# Mutating a minibinder against ENY2

The target is the transcription and mRNA export factor ENY2 from Strongyloididae.

Target sequence: MNQLNFKTQEQIKEEYINSGEAEKIKKEVCERLEETGYNDRIRKVCLEYIQKKGINNVSLTELFEDVGKDKRSAIDQNIQNEITKKIREFVENNISQTY

Starting binder sequence: MKKKKKKIFDLIKSALEALFEELIESSGGDVSKALSAYFFYISFKKRISSLFGSDPSSSKKSAKEAEDSLPDKAKEKIIKSLIKEAK

Predicted structure:
Amino acid sequence: MNQLNFKTQEQIKEEYINSGEAEKIKKEVCERLEETGYNDRIRKVCLEYIQKKGINNVSLTELFEDVGKDKRSAIDQNIQNEITKKIREFVENNISQTY
Amino acid sequence: MKKKKKKIFDLIKSALEALFEELIESSGGDVSKALSAYFFYISFKKRISSLFGSDPSSSKKSAKEAEDSLPDKAKEKIIKSLIKEAK
Repeated sequence: MNQLNFKTQEQIKEEYINSGEAEKIKKEVCERLEETGYNDRIRKVCLEYIQKKGINNVSLTELFEDVGKDKRSAIDQNIQNEITKKIREFVENNISQTY
Repeated sequence: MKKKKKKIFDLIKSALEALFEELIESSGGDVSKALSAYFFYISFKKRISSLFGSDPSSSKKSAKEAEDSLPDKAKEKIIKSLIKEAK
């Protein structure tokens, strides 16, 4: 009924960045991934796959596909849930144009 | 699909893309952080698609679509650095 004007994708991006929300969420993600040792783990997994296949036999697409199937590449579900909630709430609270 | 839910999904994807760009920029050339940003983006994109009823077909296809969102320069930096370190 009162489906007025929804913000565009560009408007949401601008607000996400200009409000400082993007910076807040970025910092949280970086901290959580470093605290759990994910950065080091994913690097090691990628190196293992490259060494197994041989450096001359690896494409980036194939590397990401194979590593993506590895359990060690999984992001902690708690991190995903919390970040998803923050982004969803931001979008839902800002979807309508006030002008 | 309902118009409002599709719009929310599209906007969440835009915010996720901005977050991914921020993560890549803040990596400062650190390959581990760039890789983490990539796999975070893939996982998040899959979760968002699942929650909003846009069913991605398979993990392979979703990973390829997420990879195509990564800037070509970032891809080249990542693979080049990993190959150098694997030597």

None of these binders has been made or tested, so every structure and binding effect is a prediction.

## Candidate 1: I83K

With the starting design as the baseline, I83K leaves predicted affinity about level. Binder Ile83, in helix 4, rests against target Ile55. Lysine keeps that contact and hydrogen-bonds to the target backbone at Ile55 and Val58, to no evident benefit. The starting design remains the running best.

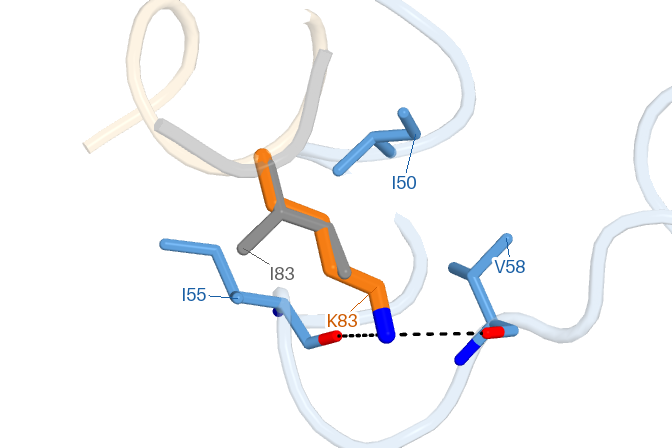
I83K beside target Ile50, Ile55 and Val58, with the old side chain gray, the new one orange and target residues blue. Here and below, any dashes link polar atoms that lie close in one sampled model; the discussion ignores those that don't recur across predictions.

## Candidate 2: L19I

With L19I, the binder is predicted to bind less readily. Binder Leu19, in helix 1, lies against target Ile25 and Lys26. Isoleucine keeps Ile25 but trades Lys26 for the target's Tyr16 and Ile87. Branching closer to the backbone may suit this helical site less well, and leucine stays.

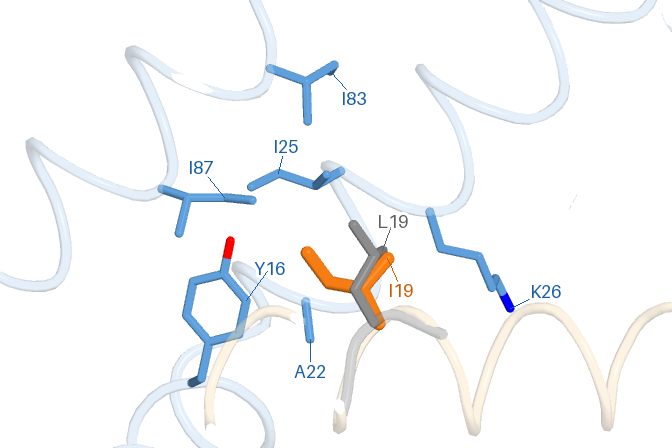
L19I among target Tyr16, Ile25, Lys26 and Ile87.

## Candidate 3: L19W/R47W/E85K

L19W/R47W/E85K is modelled as far looser than the running best and is discarded. No reliable bound structure emerges, so the new contacts are unknown. Tryptophan might crowd target Ile25 and Lys26, while the other mutations put at risk a hydrogen bond to target Asn81 and remove the acidic partner of target Arg43.

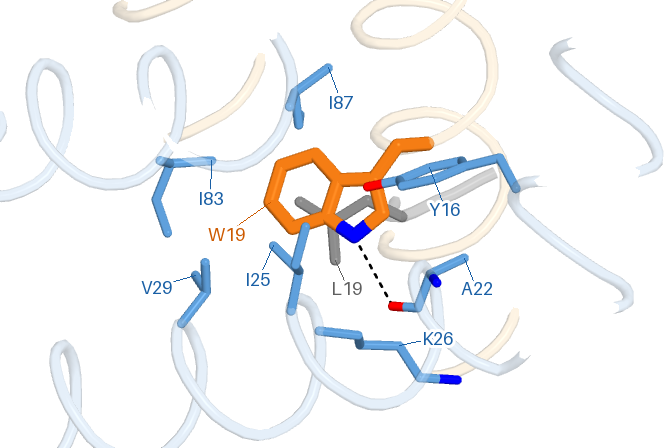
L19W with target Tyr16, Ile25, Lys26 and Val29.

## Candidate 4: A15L/Y38F

A15L/Y38F is expected to make the binder more potent at binding. Binder Ala15 reaches only target Tyr16, whereas leucine also meets Ile12, Lys13, Ile87, Phe90 and Val91, apparently filling a largely hydrophobic pocket. Binder position 38 touches target Phe64 with either ring. Pocket filling is a plausible explanation, though neither mutation is tried alone. Both enter the running best.

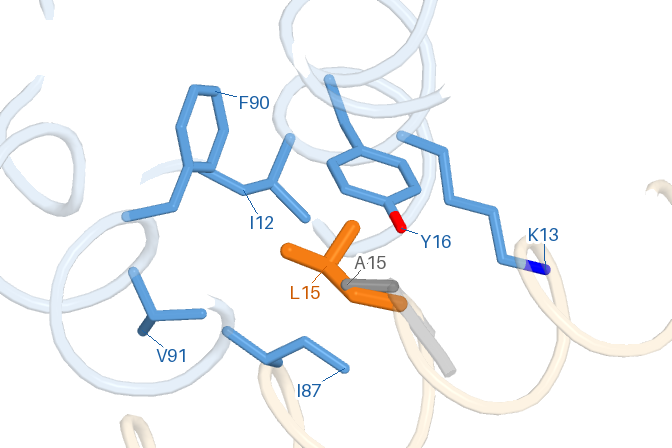
A15L among target Ile12, Lys13, Tyr16, Ile87, Phe90 and Val91.

## Candidate 5: I12G/F39M/L51F

Bearing I12G/F39M/L51F, the binder is predicted to bind less strongly. Binder Ile12 nestles against target Ile87, Arg88 and Val91, a patch that glycine hardly reaches. Binder Met39 gains target Tyr38 but gives up Cys46 and Gly68. Lost packing may outweigh the contacts binder Phe51 makes with target Gln80, Thr84 and Arg88. None is kept.

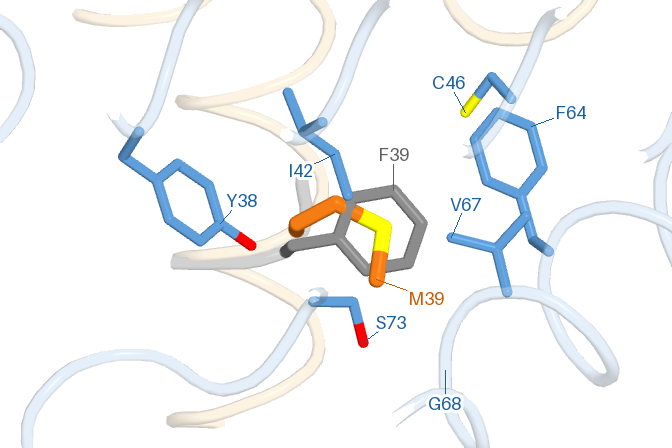
F39M among target Tyr38, Ile42, Phe64 and Val67.

## Candidate 6: L82I

In the calculations, L82I weakens binding. Binder Leu82 spans target Cys46, Leu47 and Ile50, but isoleucine misses Cys46. Both side chains are hydrophobic and equal in size, so shape probably matters here. Leucine stays.

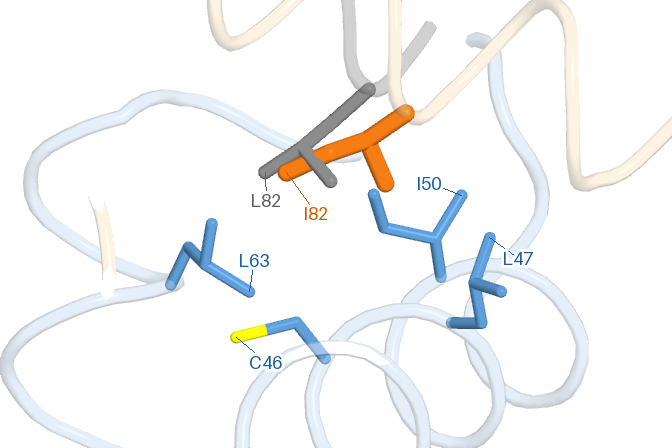
L82I beside target Cys46, Leu47 and Ile50.

## Candidate 7: D10A

Against the running best, D10A keeps predicted affinity near baseline. Aspartate and alanine both merely graze target Gln9, suggesting that the charge contributes little. The mutation is not adopted.

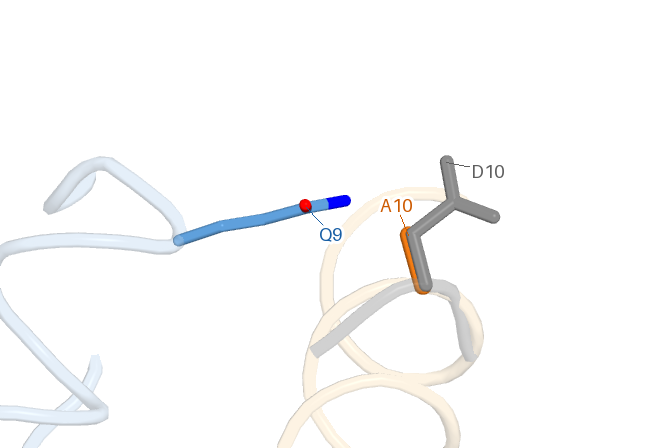
D10A near target Gln9.

## Candidate 8: S43A

With S43A, the binder is expected to bind much as before. Alanine preserves the contact with target Ile75 but lacks the hydroxyl that hydrogen-bonds to target Gln80. That bond seems dispensable, although the running best retains serine.

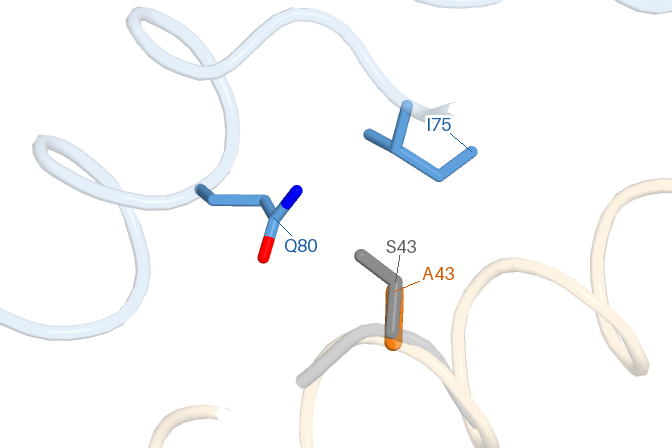
S43A beside target Ile75 and Gln80.

## Candidate 9: I79S/E85P/A86V

I79S/E85P/A86V is computed to be looser than the running best and is dropped. Binder Ile79 sits against target Val58 and Leu60, while serine only brushes Leu60. Binder positions 85 and 86 lose their lasting contacts, including the salt bridge to target Arg43. Proline may also distort helix 4.

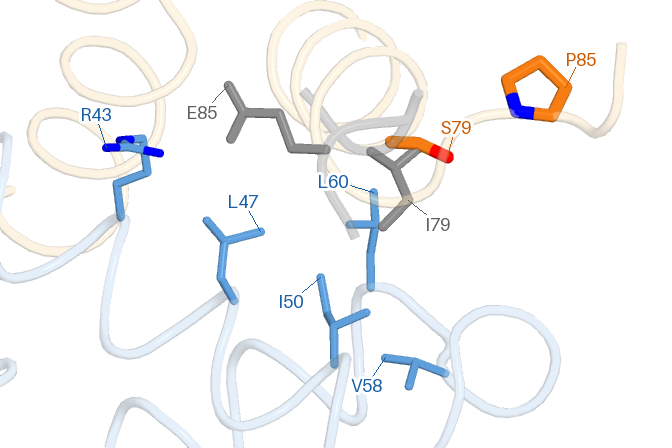
I79S/E85P with target Arg43, Leu47, Val58 and Leu60.

## Candidate 10: K4R/D10R/L82M

K4R/D10R/L82M is predicted to leave the binder about equally potent at binding. Binder Arg4 still meets target Phe6, and binder Arg10 only skims target Gln9. Unlike isoleucine, flexible methionine preserves the contacts with target Cys46, Leu47 and Ile50, which may explain its tolerance. The running best is unchanged.

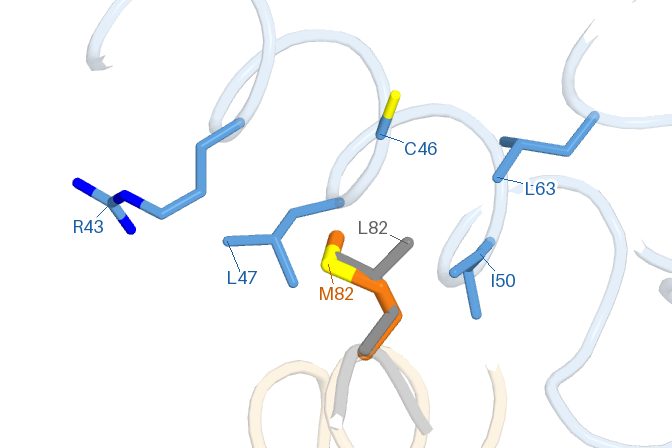
L82M beside target Cys46, Leu47 and Ile50.

## Candidate 11: I8L/E85V/A86H

Carrying I8L/E85V/A86H, the binder binds less strongly in the model. Binder Leu8 trades target Ile95 for Glu92, and binder His86 keeps the contact with target Gln51. Uncharged valine cannot replace the salt bridge from binder Glu85 to target Arg43, one possible cause of the decline. All are set aside.

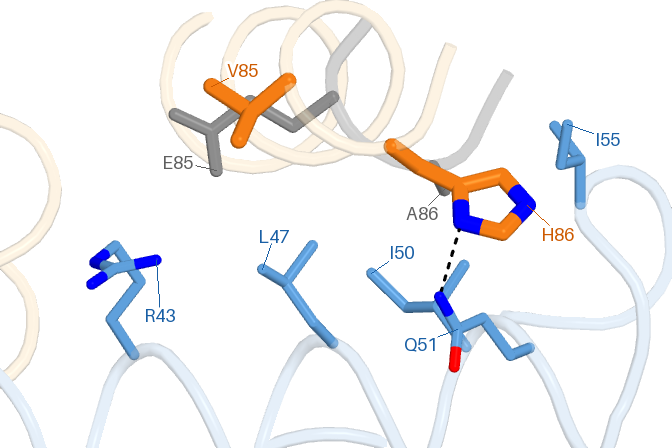
E85V/A86H near target Arg43, Leu47 and Gln51.

## Candidate 12: S32E/E85N

The calculations predict that S32E/E85N weakens binding. Binder Asn85 scarcely reaches target Arg43, which now forms a salt bridge with binder Glu32 in place of serine's hydrogen bond. The new glutamate also lies near target Asp40, so repulsion may offset the relocated bridge. Neither mutation is kept.

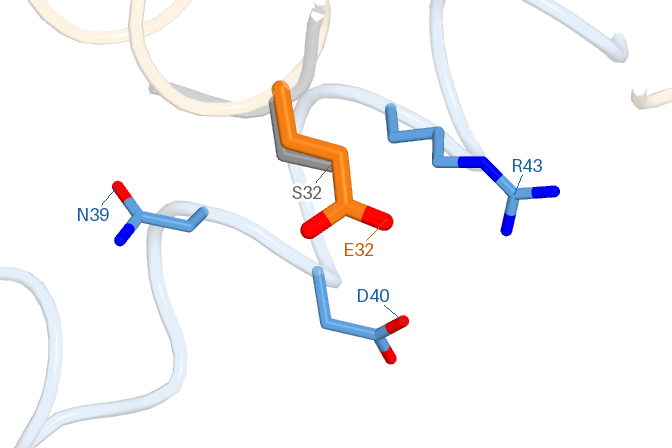
S32E beside target Asn39, Asp40 and Arg43.

## Candidate 13: S14A/L15Y/F40R

Relative to the running best, S14A/L15Y/F40R sharply lowers predicted affinity and is discarded. The binder cannot be placed with confidence, so explanations are tentative. Tyrosine may overfill the pocket around binder Leu15, and arginine would bring a charge to where binder Phe40 meets hydrophobic target Val29.

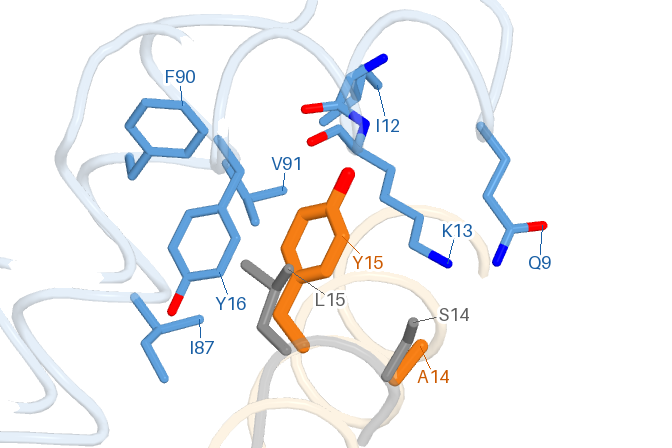
S14A/L15Y with target Gln9, Tyr16, Phe90 and Val91.

## Candidate 14: S32G/R47K/A63Y

S32G/R47K/A63Y is expected to render the binder more potent at binding. Binder Ala63, in helix 3, has no lasting target contact, but tyrosine reaches the target's Phe64, Glu65 and Gly68. Binder Lys47 keeps the hydrogen bond to target Asn81 and adds contact with Thr84, while binder Gly32 gives up a hydrogen bond to target Arg43. The added aromatic surface may help, but its share is not isolated. All three join the running best.

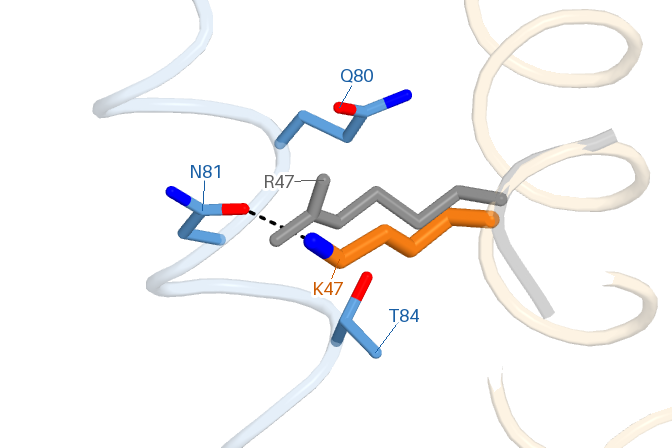
R47K beside target Gln80, Asn81 and Thr84.

## Candidate 15: K4Y

Bearing K4Y, the binder has essentially unchanged predicted binding strength. Tyrosine keeps lysine's contact with target Phe6 and adds target Ile95, but extra packing near the binder's N-terminus seems to count for little. Lysine stays.

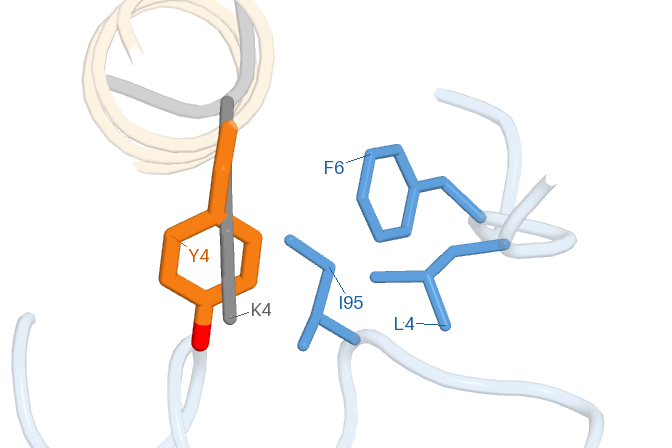
K4Y near target Leu4, Phe6 and Ile95.

## Candidate 16: L82M/K87I

L82M/K87I is computed to weaken binding and is dropped. Methionine again covers target Cys46, Leu47 and Ile50, while the binder's terminal residue nearly loses touch with target Ile55. K87I is the likelier cause, since L82M is tolerated in candidate 10, though in a different background.

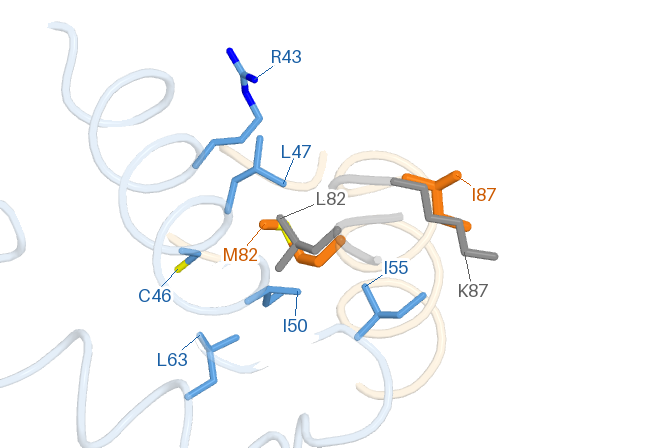
L82M/K87I with target Cys46, Leu47, Ile50 and Ile55.

## Candidate 17: D10L/F40Y/E85K

With the running best as the baseline, D10L/F40Y/E85K greatly lowers predicted affinity. Binder Lys85 places a positive charge beside target Arg43, probably turning attraction into repulsion. Binder Tyr40 keeps target Val29 and Ile75 and exchanges Ile83 for Leu33 and Ile79, hydrophobic surroundings that may suit its hydroxyl poorly. Binder position 10 remains peripheral. None is carried forward.

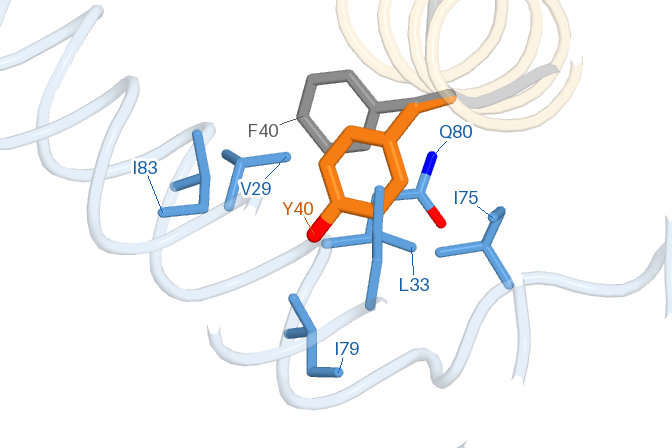
F40Y among target Val29, Leu33, Ile75 and Ile79.

## Candidate 18: F44L

With F44L, the binder is predicted to bind more readily. Binder Phe44 contacts target Ile83, Thr84 and Ile87, whereas leucine settles against target Gln80 and Ile83. Nearby, binder Lys47 gains a hydrogen bond to target Gln77, and binder Ser43 stops hydrogen-bonding to Gln80. The smaller side chain may seat helix 2 better, though the contacts alone do not explain the gain. F44L enters the running best.

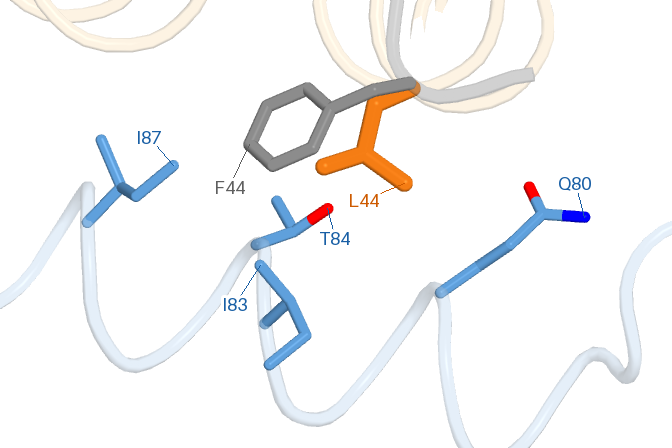
F44L beside target Gln80, Ile83, Thr84 and Ile87.

## Candidate 19: A18Q/I79L

A18Q/I79L is modelled as on par with the running best. Binder Gln18 leans on target Tyr16, which alanine only grazes, and binder position 79 shifts from target Val58 to Leu60. These adjustments bring no clear advantage and are not adopted.

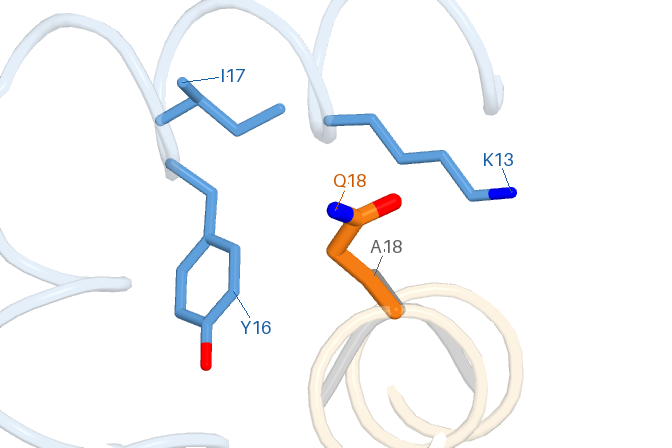
A18Q near target Lys13, Tyr16 and Ile17.

## The final design

The overall best is candidate 18, which carries A15L/S32G/Y38F/F44L/R47K/A63Y and is predicted to bind far better than the start, with a confidently modelled interface.

Final sequence: MKKKKKKIFDLIKSLLEALFEELIESSGGDVGKALSAFFFYISLKKKISSLFGSDPSSSKKSYKEAEDSLPDKAKEKIIKSLIKEAK

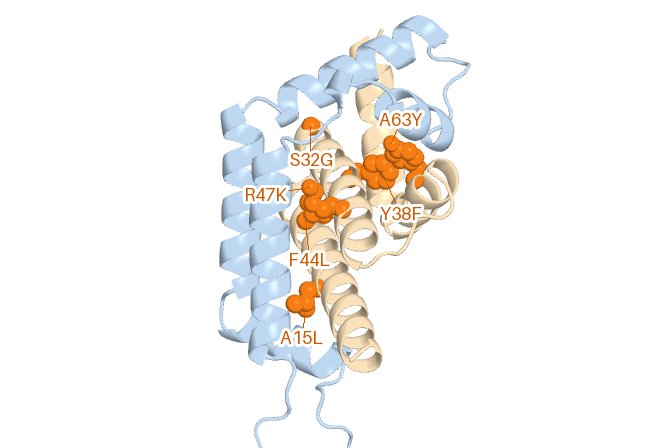
The final complex, with the target pale blue, the binder pale orange and side chains that differ from the start as orange spheres.

## What this target wants from a binder

The predictions favor hydrophobic side chains matched in shape to their sites. In binder helix 1, Leu11 and Ile12 cover the area around target Val91, Leu15 fills the pocket by target Tyr16 and Phe90, and position 19 prefers leucine to isoleucine. Binder Phe38, Phe39 and Tyr63 gather aromatic rings around target Phe64. Binder Phe40 meets target Val29 and Ile75, while binder position 44 prefers leucine to phenylalanine. Binder Leu82 reaches target Cys46, which isoleucine misses.

Among polar contacts, the predictions favor binder Glu85 opposite target Arg43. Every candidate replacing it fares worse, although each also carries other mutations. The best design also has binder Lys47 hydrogen-bonded to target Gln77 and Asn81, whereas binder positions 4, 10, 18, 43 and 83 each tolerate some change without gain.

Combined mutations suggest, less certainly, avoiding like charges near target Arg43 or Asp40, bulky aromatics at binder positions 15 and 19, polar groups at binder position 40, and the loss of hydrophobic side chains at binder positions 12 and 79.